# Design review: a minibinder against a Burkholderiales inclusion body protein

## The surface the binder covers

The target is an inclusion body protein from Burkholderiales, and the sequence here may be one domain of it.

Target sequence: MPNSEIIKILVVIDAERILRDHTPNGSQPVPLKNAGKGYAYLLTEWSDTDQYQGTTTFKSGWVNEQDQEEGGYSLNVRAKAGDIVQWRAVSLTSPFQYRCYLKGLEYGSWSNITAPQSKTKPLAYTVATPGAPPSGGMTIVPANDYWWESTVQNSNRQPYNLLYTIVDNNGSNRGIFSHDPYIT

The binder covers a broad, mostly greasy face built from target strands. Leu10, Val12, Tyr41, Leu43 and Val90 form one stretch of it, and Tyr125, Val127, Ala128 and Met138 form another. Loops frame this face: Ser94, Pro95 and Phe96 on one, Glu45 and Trp46 on another. Charge is sparse but distinct, with Lys8 on a strand, Asp14 in a loop and Glu16 in a helix.

The starting binder is a 91-residue helical minibinder. Its first two helices supply most of the contacts, and the third adds a few more.

Starting binder: SGVFKIVLYILKRIFFRNGGDGDPPEIIQAKALTASIILNFFMDDPDSPDAKMAKKIQDKINKAVKNMKALRAVFKELDVDVEEFNKEMNS

Structures and outcomes alike are computed, not measured: each change is judged by how favorably a structure prediction model rates the resulting interface. Each variant is compared with the best design so far, called the baseline.

## Leu43, Pro130 and Met138

The first variant is V3I/Q29K. Its predicted effect on the binder's hold on the target: looser. Val3, on the first helix, packs against target Leu43, and Ile3 keeps that contact. Gln29, on the second helix, rests on target Pro130, whereas Lys29 finds no stable partner. Elsewhere, binder Ile38 loses target Val90, and the backbone hydrogen bond from binder Phe41 to target Lys8 disappears. A plausible reason is that a charged lysine gains little beside a proline, but the two substitutions are not separated. The baseline stays as it was.

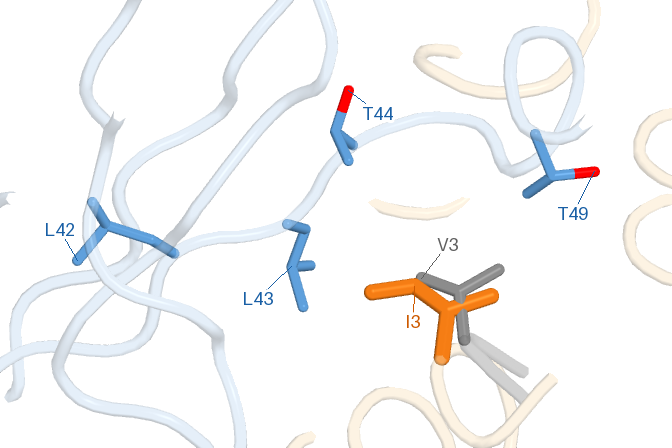
Close-up of V3I, with the old side chain in gray, the new one in orange and target residues Leu42, Leu43, Thr44 and Thr49 in blue. Throughout, dashed lines are the polar contacts of just the one model drawn; the discussion ignores those that don't recur across predictions.

Next comes N62F/K66V, which the model places above the baseline in predicted binding. Asn62 sits on the third helix and touches only target Met138. Phe62 keeps Met138 and adds Val127 and Ala128. Position 66, in the loop that follows, has no lasting target contact with either residue. The likely reason for the gain is that a large nonpolar side chain suits this greasy patch better than a polar amide, though K66V has not been tested alone. This variant becomes the new baseline.

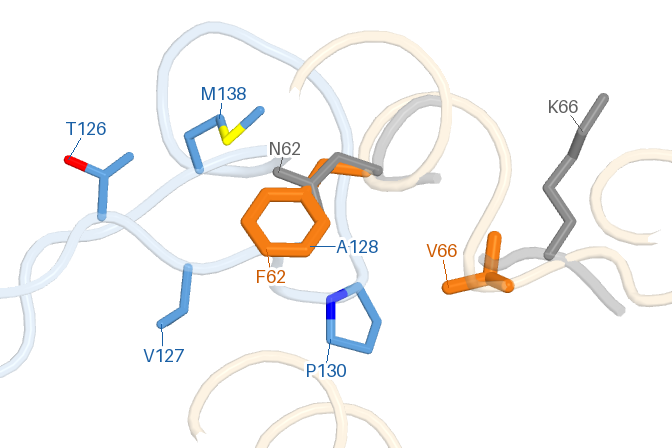
Close-up of N62F/K66V beside target residues Thr126, Val127, Ala128, Pro130 and Met138.

## The middle of the second helix and the binder's first residue

Predicted affinity after S36G/I38L stands far below that of the baseline. Ser36 packs on target Tyr125, and its side chain hydrogen-bonds to the backbone of target Thr126. Gly36 has no side chain to do either, and only grazes Thr126. Ile38 packs on target Leu10 and Val12; Leu38 makes only light contact with those two and with Leu43. The loss of the serine's hydrogen bond probably contributes, but the share owed to each substitution is unknown. The baseline is unchanged.

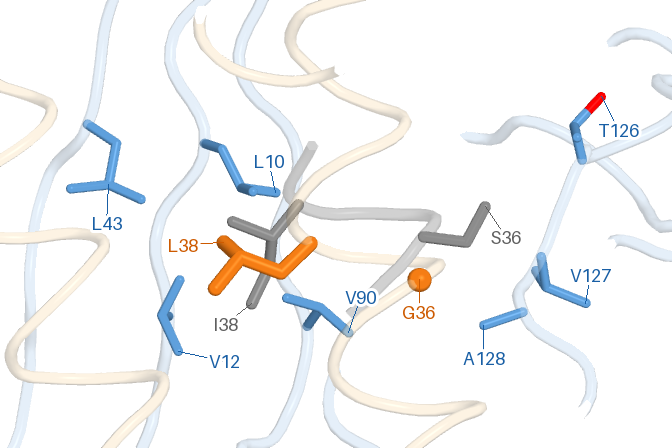
Close-up of S36G/I38L, with target residues Leu10, Val12, Leu43, Val90, Thr126, Val127 and Ala128.

From what the model says, S1A likely has no effect on binding. Ser1 lies in the loop ahead of the first helix and packs on target Trp46. Ala1 gives that up for a slight touch on target Gln66. The swap is small and sits at the very end of the chain, which may be why so little changes. The serine stays in the baseline.

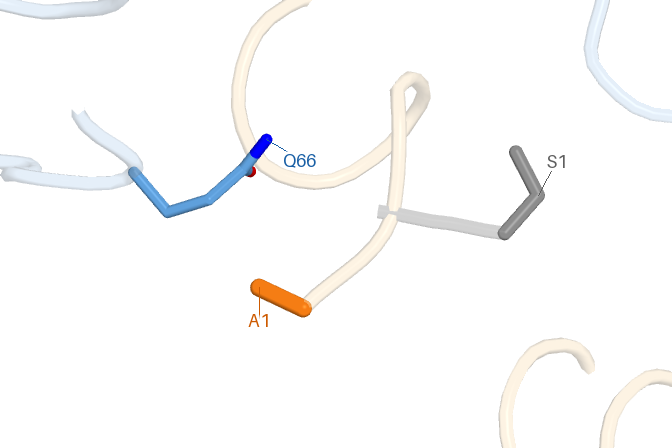
Close-up of S1A, with the old binder laid onto the new pose and target residue Gln66 shown.

## Lys8, Leu92 and Tyr41

Consider E26L/F41Y, which is predicted to worsen binding severely. Leu26, on the second helix, gains a contact with target Phe96 that Glu26 barely had. At position 41, further along the same helix, Phe41 packs on target Lys8, Ile9, Leu10, Leu43 and Thr44, and its backbone hydrogen-bonds to Lys8. Tyr41 keeps only the first three packing contacts. Its side chain hydrogen-bonds to the backbones of Lys8 and Ile9, but the original backbone bond is gone. Binder Asp50 also loses its side-chain hydrogen bond to the backbone of target Trp46. The added polar group may fit poorly in a largely nonpolar site; still, the two substitutions arrive together. The baseline holds.

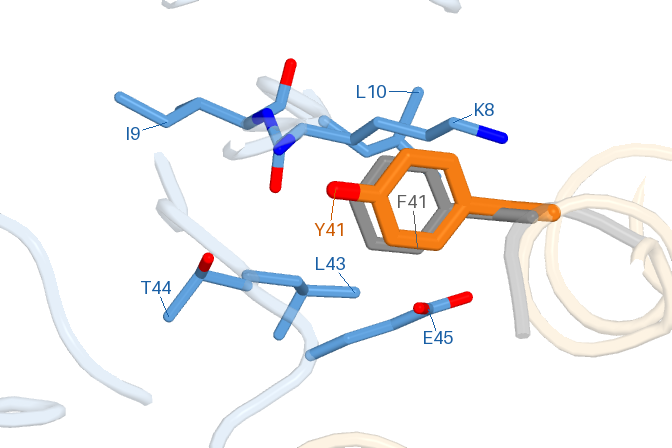
Close-up of F41Y, with target residues Lys8, Ile9, Leu10, Leu43, Thr44 and Glu45.

I14V/F62M changes one residue on the first helix and one on the third. Its predicted effect on the binder's hold: neither tighter nor looser. Val14 packs on target Leu92 just as Ile14 does. Met62 keeps target Ala128 but gives up Val127 and Met138, while binder Asp50 picks up target Glu45. Both new side chains remain nonpolar, which may be what matters most at these sites. Ile14 and Phe62 stay in the baseline.

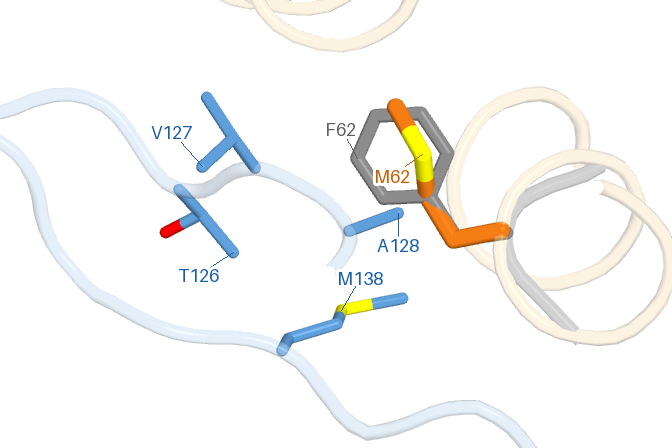
Close-up of F62M, with target residues Thr126, Val127, Ala128 and Met138.

The model's ranking of Y9W puts it level with the baseline in predicted binding. Tyr9, on the first helix, packs on target Tyr41 and Glu69. Trp9 keeps Tyr41 and drops Glu69, and the hydrogen bond from binder Arg13 to target Tyr41 is lost as well. The retained aromatic contact with Tyr41 may offset those losses. Tyr9 remains.

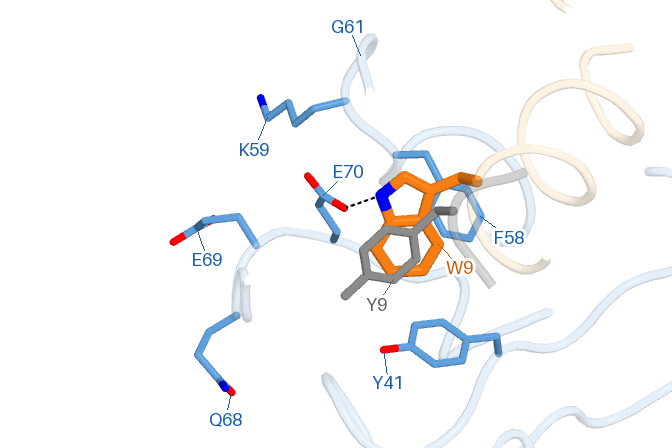
Close-up of Y9W, with target residues Tyr41, Phe58, Lys59, Gly61, Gln68, Glu69 and Glu70.

## The Ala128 edge

Predicted affinity after A32T stands above that of the baseline. Ala32, on the second helix, packs on target Ala128. Thr32 packs on both Val127 and Ala128, and its side chain hydrogen-bonds to the backbone of Ala128. Nearby, binder Gln29 now meets target Val127, and Phe62 trades Ala128 for Thr126. Because this is a single substitution, the predicted gain belongs to it. Threonine probably suits the site because it combines nonpolar surface with a hydroxyl that can hydrogen-bond. A32T is carried forward in the new baseline.

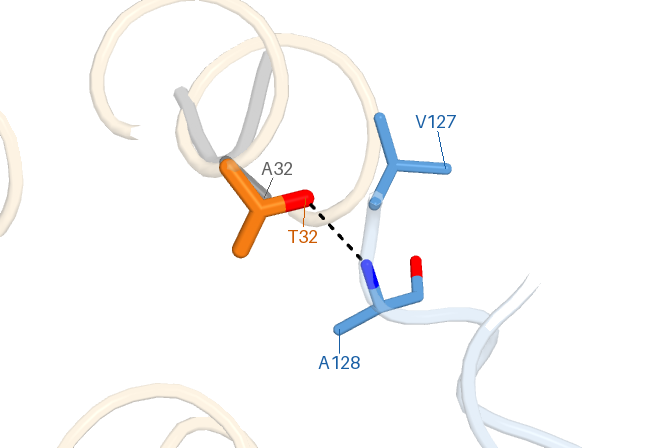
Close-up of A32T, with target residues Val127 and Ala128.

## Position 41, between Lys8 and Leu43

From what the model says, F41L likely leaves binding unchanged. Leu41 still packs on target Lys8, Leu10, Leu43 and Thr44, though it loses Ile9 and the backbone hydrogen bond to Lys8. Binder Phe42 also lets go of target Leu43, while Gln58 gains target Thr126. Leucine is smaller than phenylalanine but just as nonpolar, which may be enough here. The phenylalanine stays in the baseline.

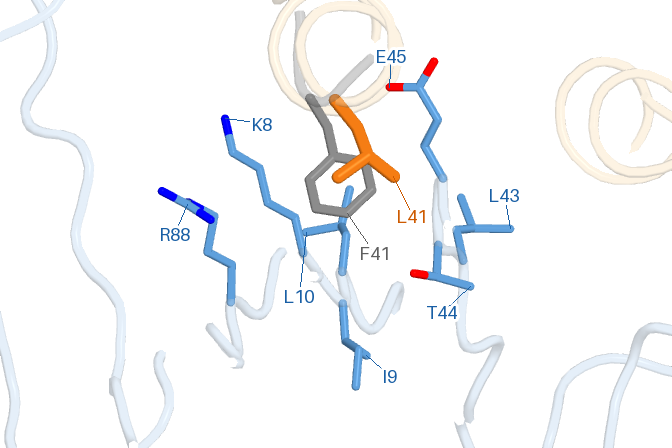
Close-up of F41L, with target residues Lys8, Ile9, Leu10, Leu43, Thr44, Glu45 and Arg88.

Consider F41M/V65L, which is predicted to worsen binding. Met41 packs on target Lys8, Ile9, Leu10 and Thr44, but misses Leu43 and the backbone hydrogen bond to Lys8. Position 65, on the third helix, only brushes target Ala128 before and after. Further off, binder Val7 loses Leu43, Leu33 loses Pro95 and Ile37 loses Val90, while Arg17 gains Phe96 and Gln29 gains Thr129. Methionine is nonpolar too, so polarity does not explain the drop, and the contacts do not say which substitution is responsible. The baseline is kept.

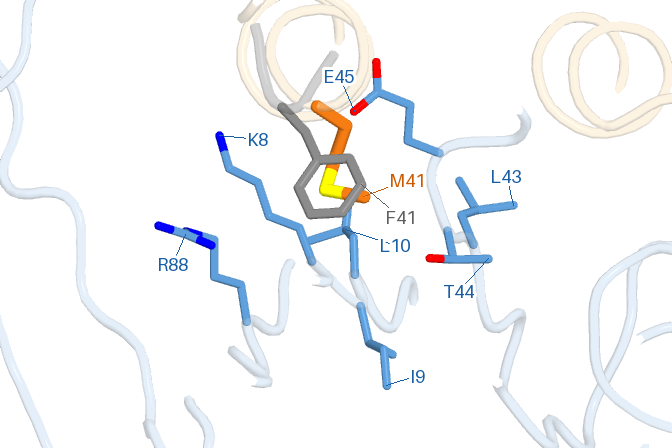
Close-up of F41M, with target residues Lys8, Ile9, Leu10, Leu43, Thr44, Glu45 and Arg88.

Then comes Q29E/F41D. Its predicted effect on the binder's hold: much looser. Glu29 keeps the contact with target Val127. Asp41 retains only Lys8 from the whole set that Phe41 covers, and the backbone hydrogen bond there is lost. Other losses follow: Leu33 from Pro95, Phe42 from Leu43, and the side-chain hydrogen bond from Thr34 to the backbone of target Ser94. A small, charged side chain probably cannot replace phenylalanine against Leu10 and Leu43, even with Lys8 close by. Q29E may also contribute. The baseline does not move.

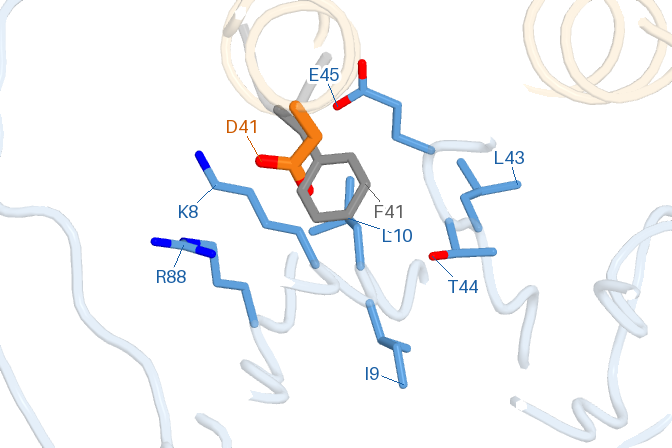
Close-up of F41D, with target residues Lys8, Ile9, Leu10, Leu43, Thr44, Glu45 and Arg88.

## The first helix across Leu43, Tyr41 and Leu92

I6M/K63I ranks level with the baseline in predicted binding. Ile6 packs on target Leu43, Trp62 and Gly71; Met6 keeps Leu43 and Gly71 and exchanges Trp62 for Gly72. Lys63, on the third helix, barely meets target Met138, and Ile63 has no steady contact. Binder Val3 and Phe85 both gain target Trp46, while Phe42 loses Leu43. One nonpolar side chain replacing another at position 6 may account for the small effect. Neither substitution is adopted.

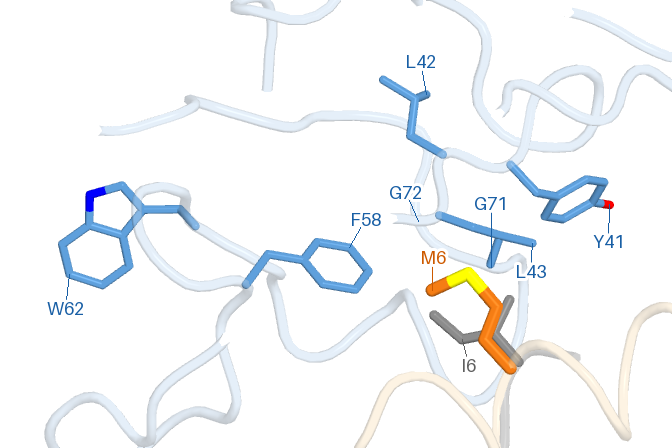
Close-up of I6M, with target residues Tyr41, Leu42, Leu43, Phe58, Trp62, Gly71 and Gly72.

Predicted affinity after G2K/R13M stands above that of the baseline. Arg13, on the first helix, forms a salt bridge with target Asp14 and a hydrogen bond to target Tyr41. Met13 gives up both and packs on Tyr41 and Leu92 instead. In the leading loop, Gly2 just reaches target Ser60, and Lys2 just reaches Gln68. Binder Arg17 loses Thr93. Nonpolar contact with Tyr41 and Leu92 may be worth more here than the lost polar contacts, although G2K could share in the gain. Both substitutions enter the new baseline.

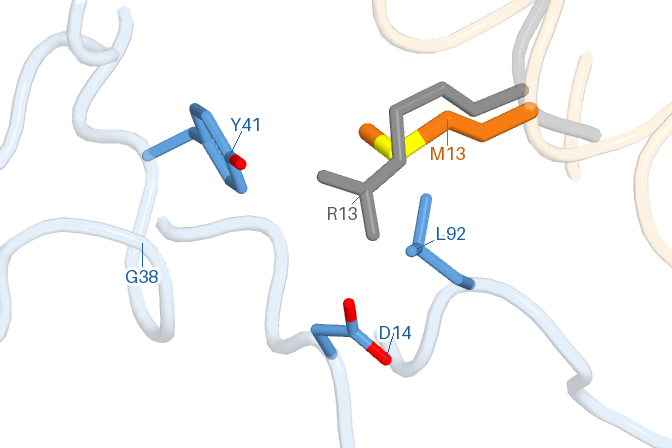
Close-up of R13M, with target residues Asp14, Gly38, Tyr41 and Leu92.

## Tyr125, Tyr52 and the acidic pair

From what the model says, N40D/P49D likely diminishes binding. Asp40, near the end of the second helix, keeps Asn40's contact with target Tyr125. On the third helix, Pro49 packs on target Tyr52, but Asp49 has no lasting contact. Binder Ile27 loses Phe96, and Ala30 and Leu33 both lose Pro95; Asn18 gains a side-chain hydrogen bond to the backbone of Ser94. Replacing a nonpolar residue with a charged one beside Tyr52 may be part of the cost, but the substitutions are not separated. The baseline remains.

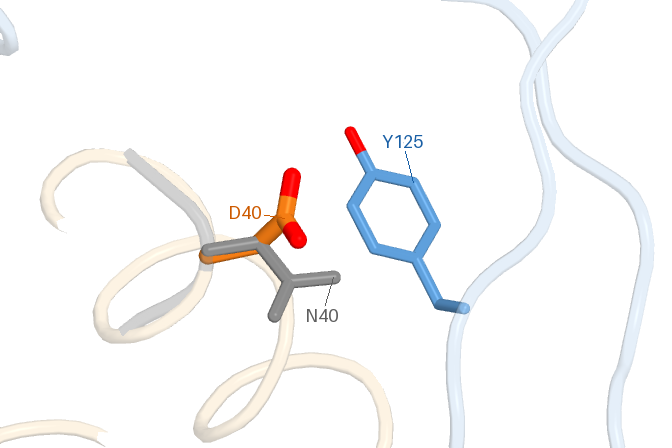
Close-up of N40D, with target residue Tyr125.

Consider K5I/I10V, which is predicted to leave binding about as it was. Ile5 packs on target Gln68, as Lys5 does. Val10 keeps Val12 and Tyr41 but no longer reaches Leu43, while neighboring Ile6 gains Tyr41. Valine is slightly smaller than isoleucine and equally nonpolar, consistent with a small effect. Lys5 and Ile10 are retained.

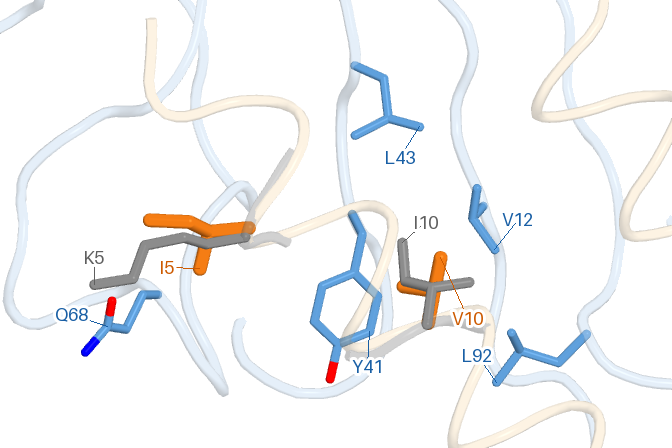
Close-up of K5I/I10V, with target residues Val12, Tyr41, Leu43, Gln68 and Leu92.

R17M/D44E alters two charged loop residues. Its predicted effect on the binder's hold: far looser. Arg17 forms salt bridges with target Asp14 and Glu16. Met17 cannot, and only skims Leu92 and Ser94. Glu44, by contrast, preserves Asp44's salt bridge with target Lys8 and also packs on it. Binder Leu33 loses Pro95. Losing the positive charge opposite two acids is the likelier cause, though D44E is not cleared. The baseline stands.

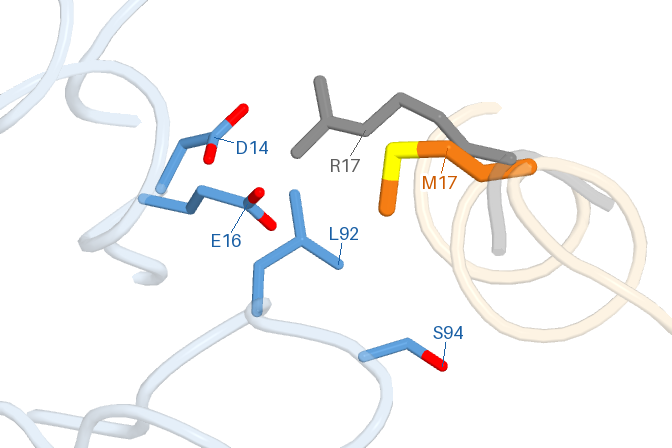
Close-up of R17M, with target residues Asp14, Glu16, Leu92 and Ser94.

## The assembled interface

The overall best design is therefore the one that carries N62F/K66V, A32T and G2K/R13M together. It is predicted to bind far better than the starting binder.

Final binder: SKVFKIVLYILKMIFFRNGGDGDPPEIIQAKTLTASIILNFFMDDPDSPDAKMAKKIQDKIFKAVVNMKALRAVFKELDVDVEEFNKEMNS

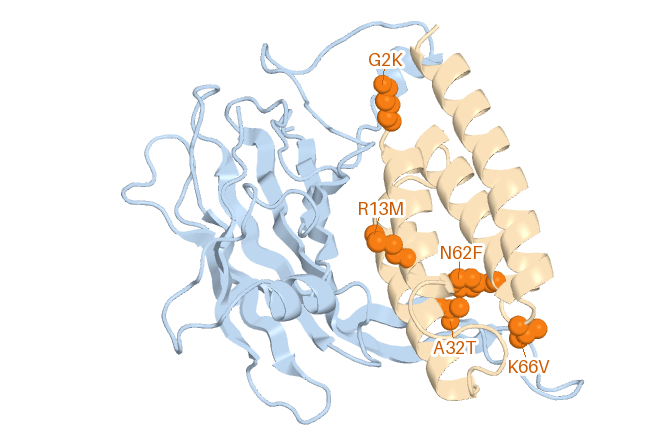
The whole final complex, with the target in pale blue, the binder in pale orange and the side chains that differ from the start as orange spheres.

## What this target wants from a binder

The predictions favor a nonpolar first helix over target Tyr41, Leu43 and Leu92. Positions 6, 10 and 14 appear to accept modest swaps among nonpolar residues, and position 9 accepts either tyrosine or tryptophan. Methionine at 13 looks favorable, with the caveat that it arrives with G2K.

On the second helix, threonine at 32 has the clearest support: it packs on Val127 and Ala128 and hydrogen-bonds to the backbone of Ala128. Keeping Ser36 and Ile38 is prudent, since changing them together is predicted to be very costly. Position 41 favors phenylalanine or leucine against Leu10 and Leu43. Tyrosine, methionine and aspartate all appear in weaker predicted variants there, each alongside another substitution.

On the third helix, position 62 favors a nonpolar side chain near Val127, Ala128 and Met138; phenylalanine and methionine rank alike, the latter tested with I14V. Pro49 is worth keeping against Tyr52.

Charge seems most useful where it has a clear partner: Arg17 facing Asp14 and Glu16, and an acid at 44 facing Lys8. The predictions advise against removing Arg17's charge, placing an acid at 41, or trading away Ser36's side chain. Where substitutions were made in pairs, testing each one alone is the natural next step.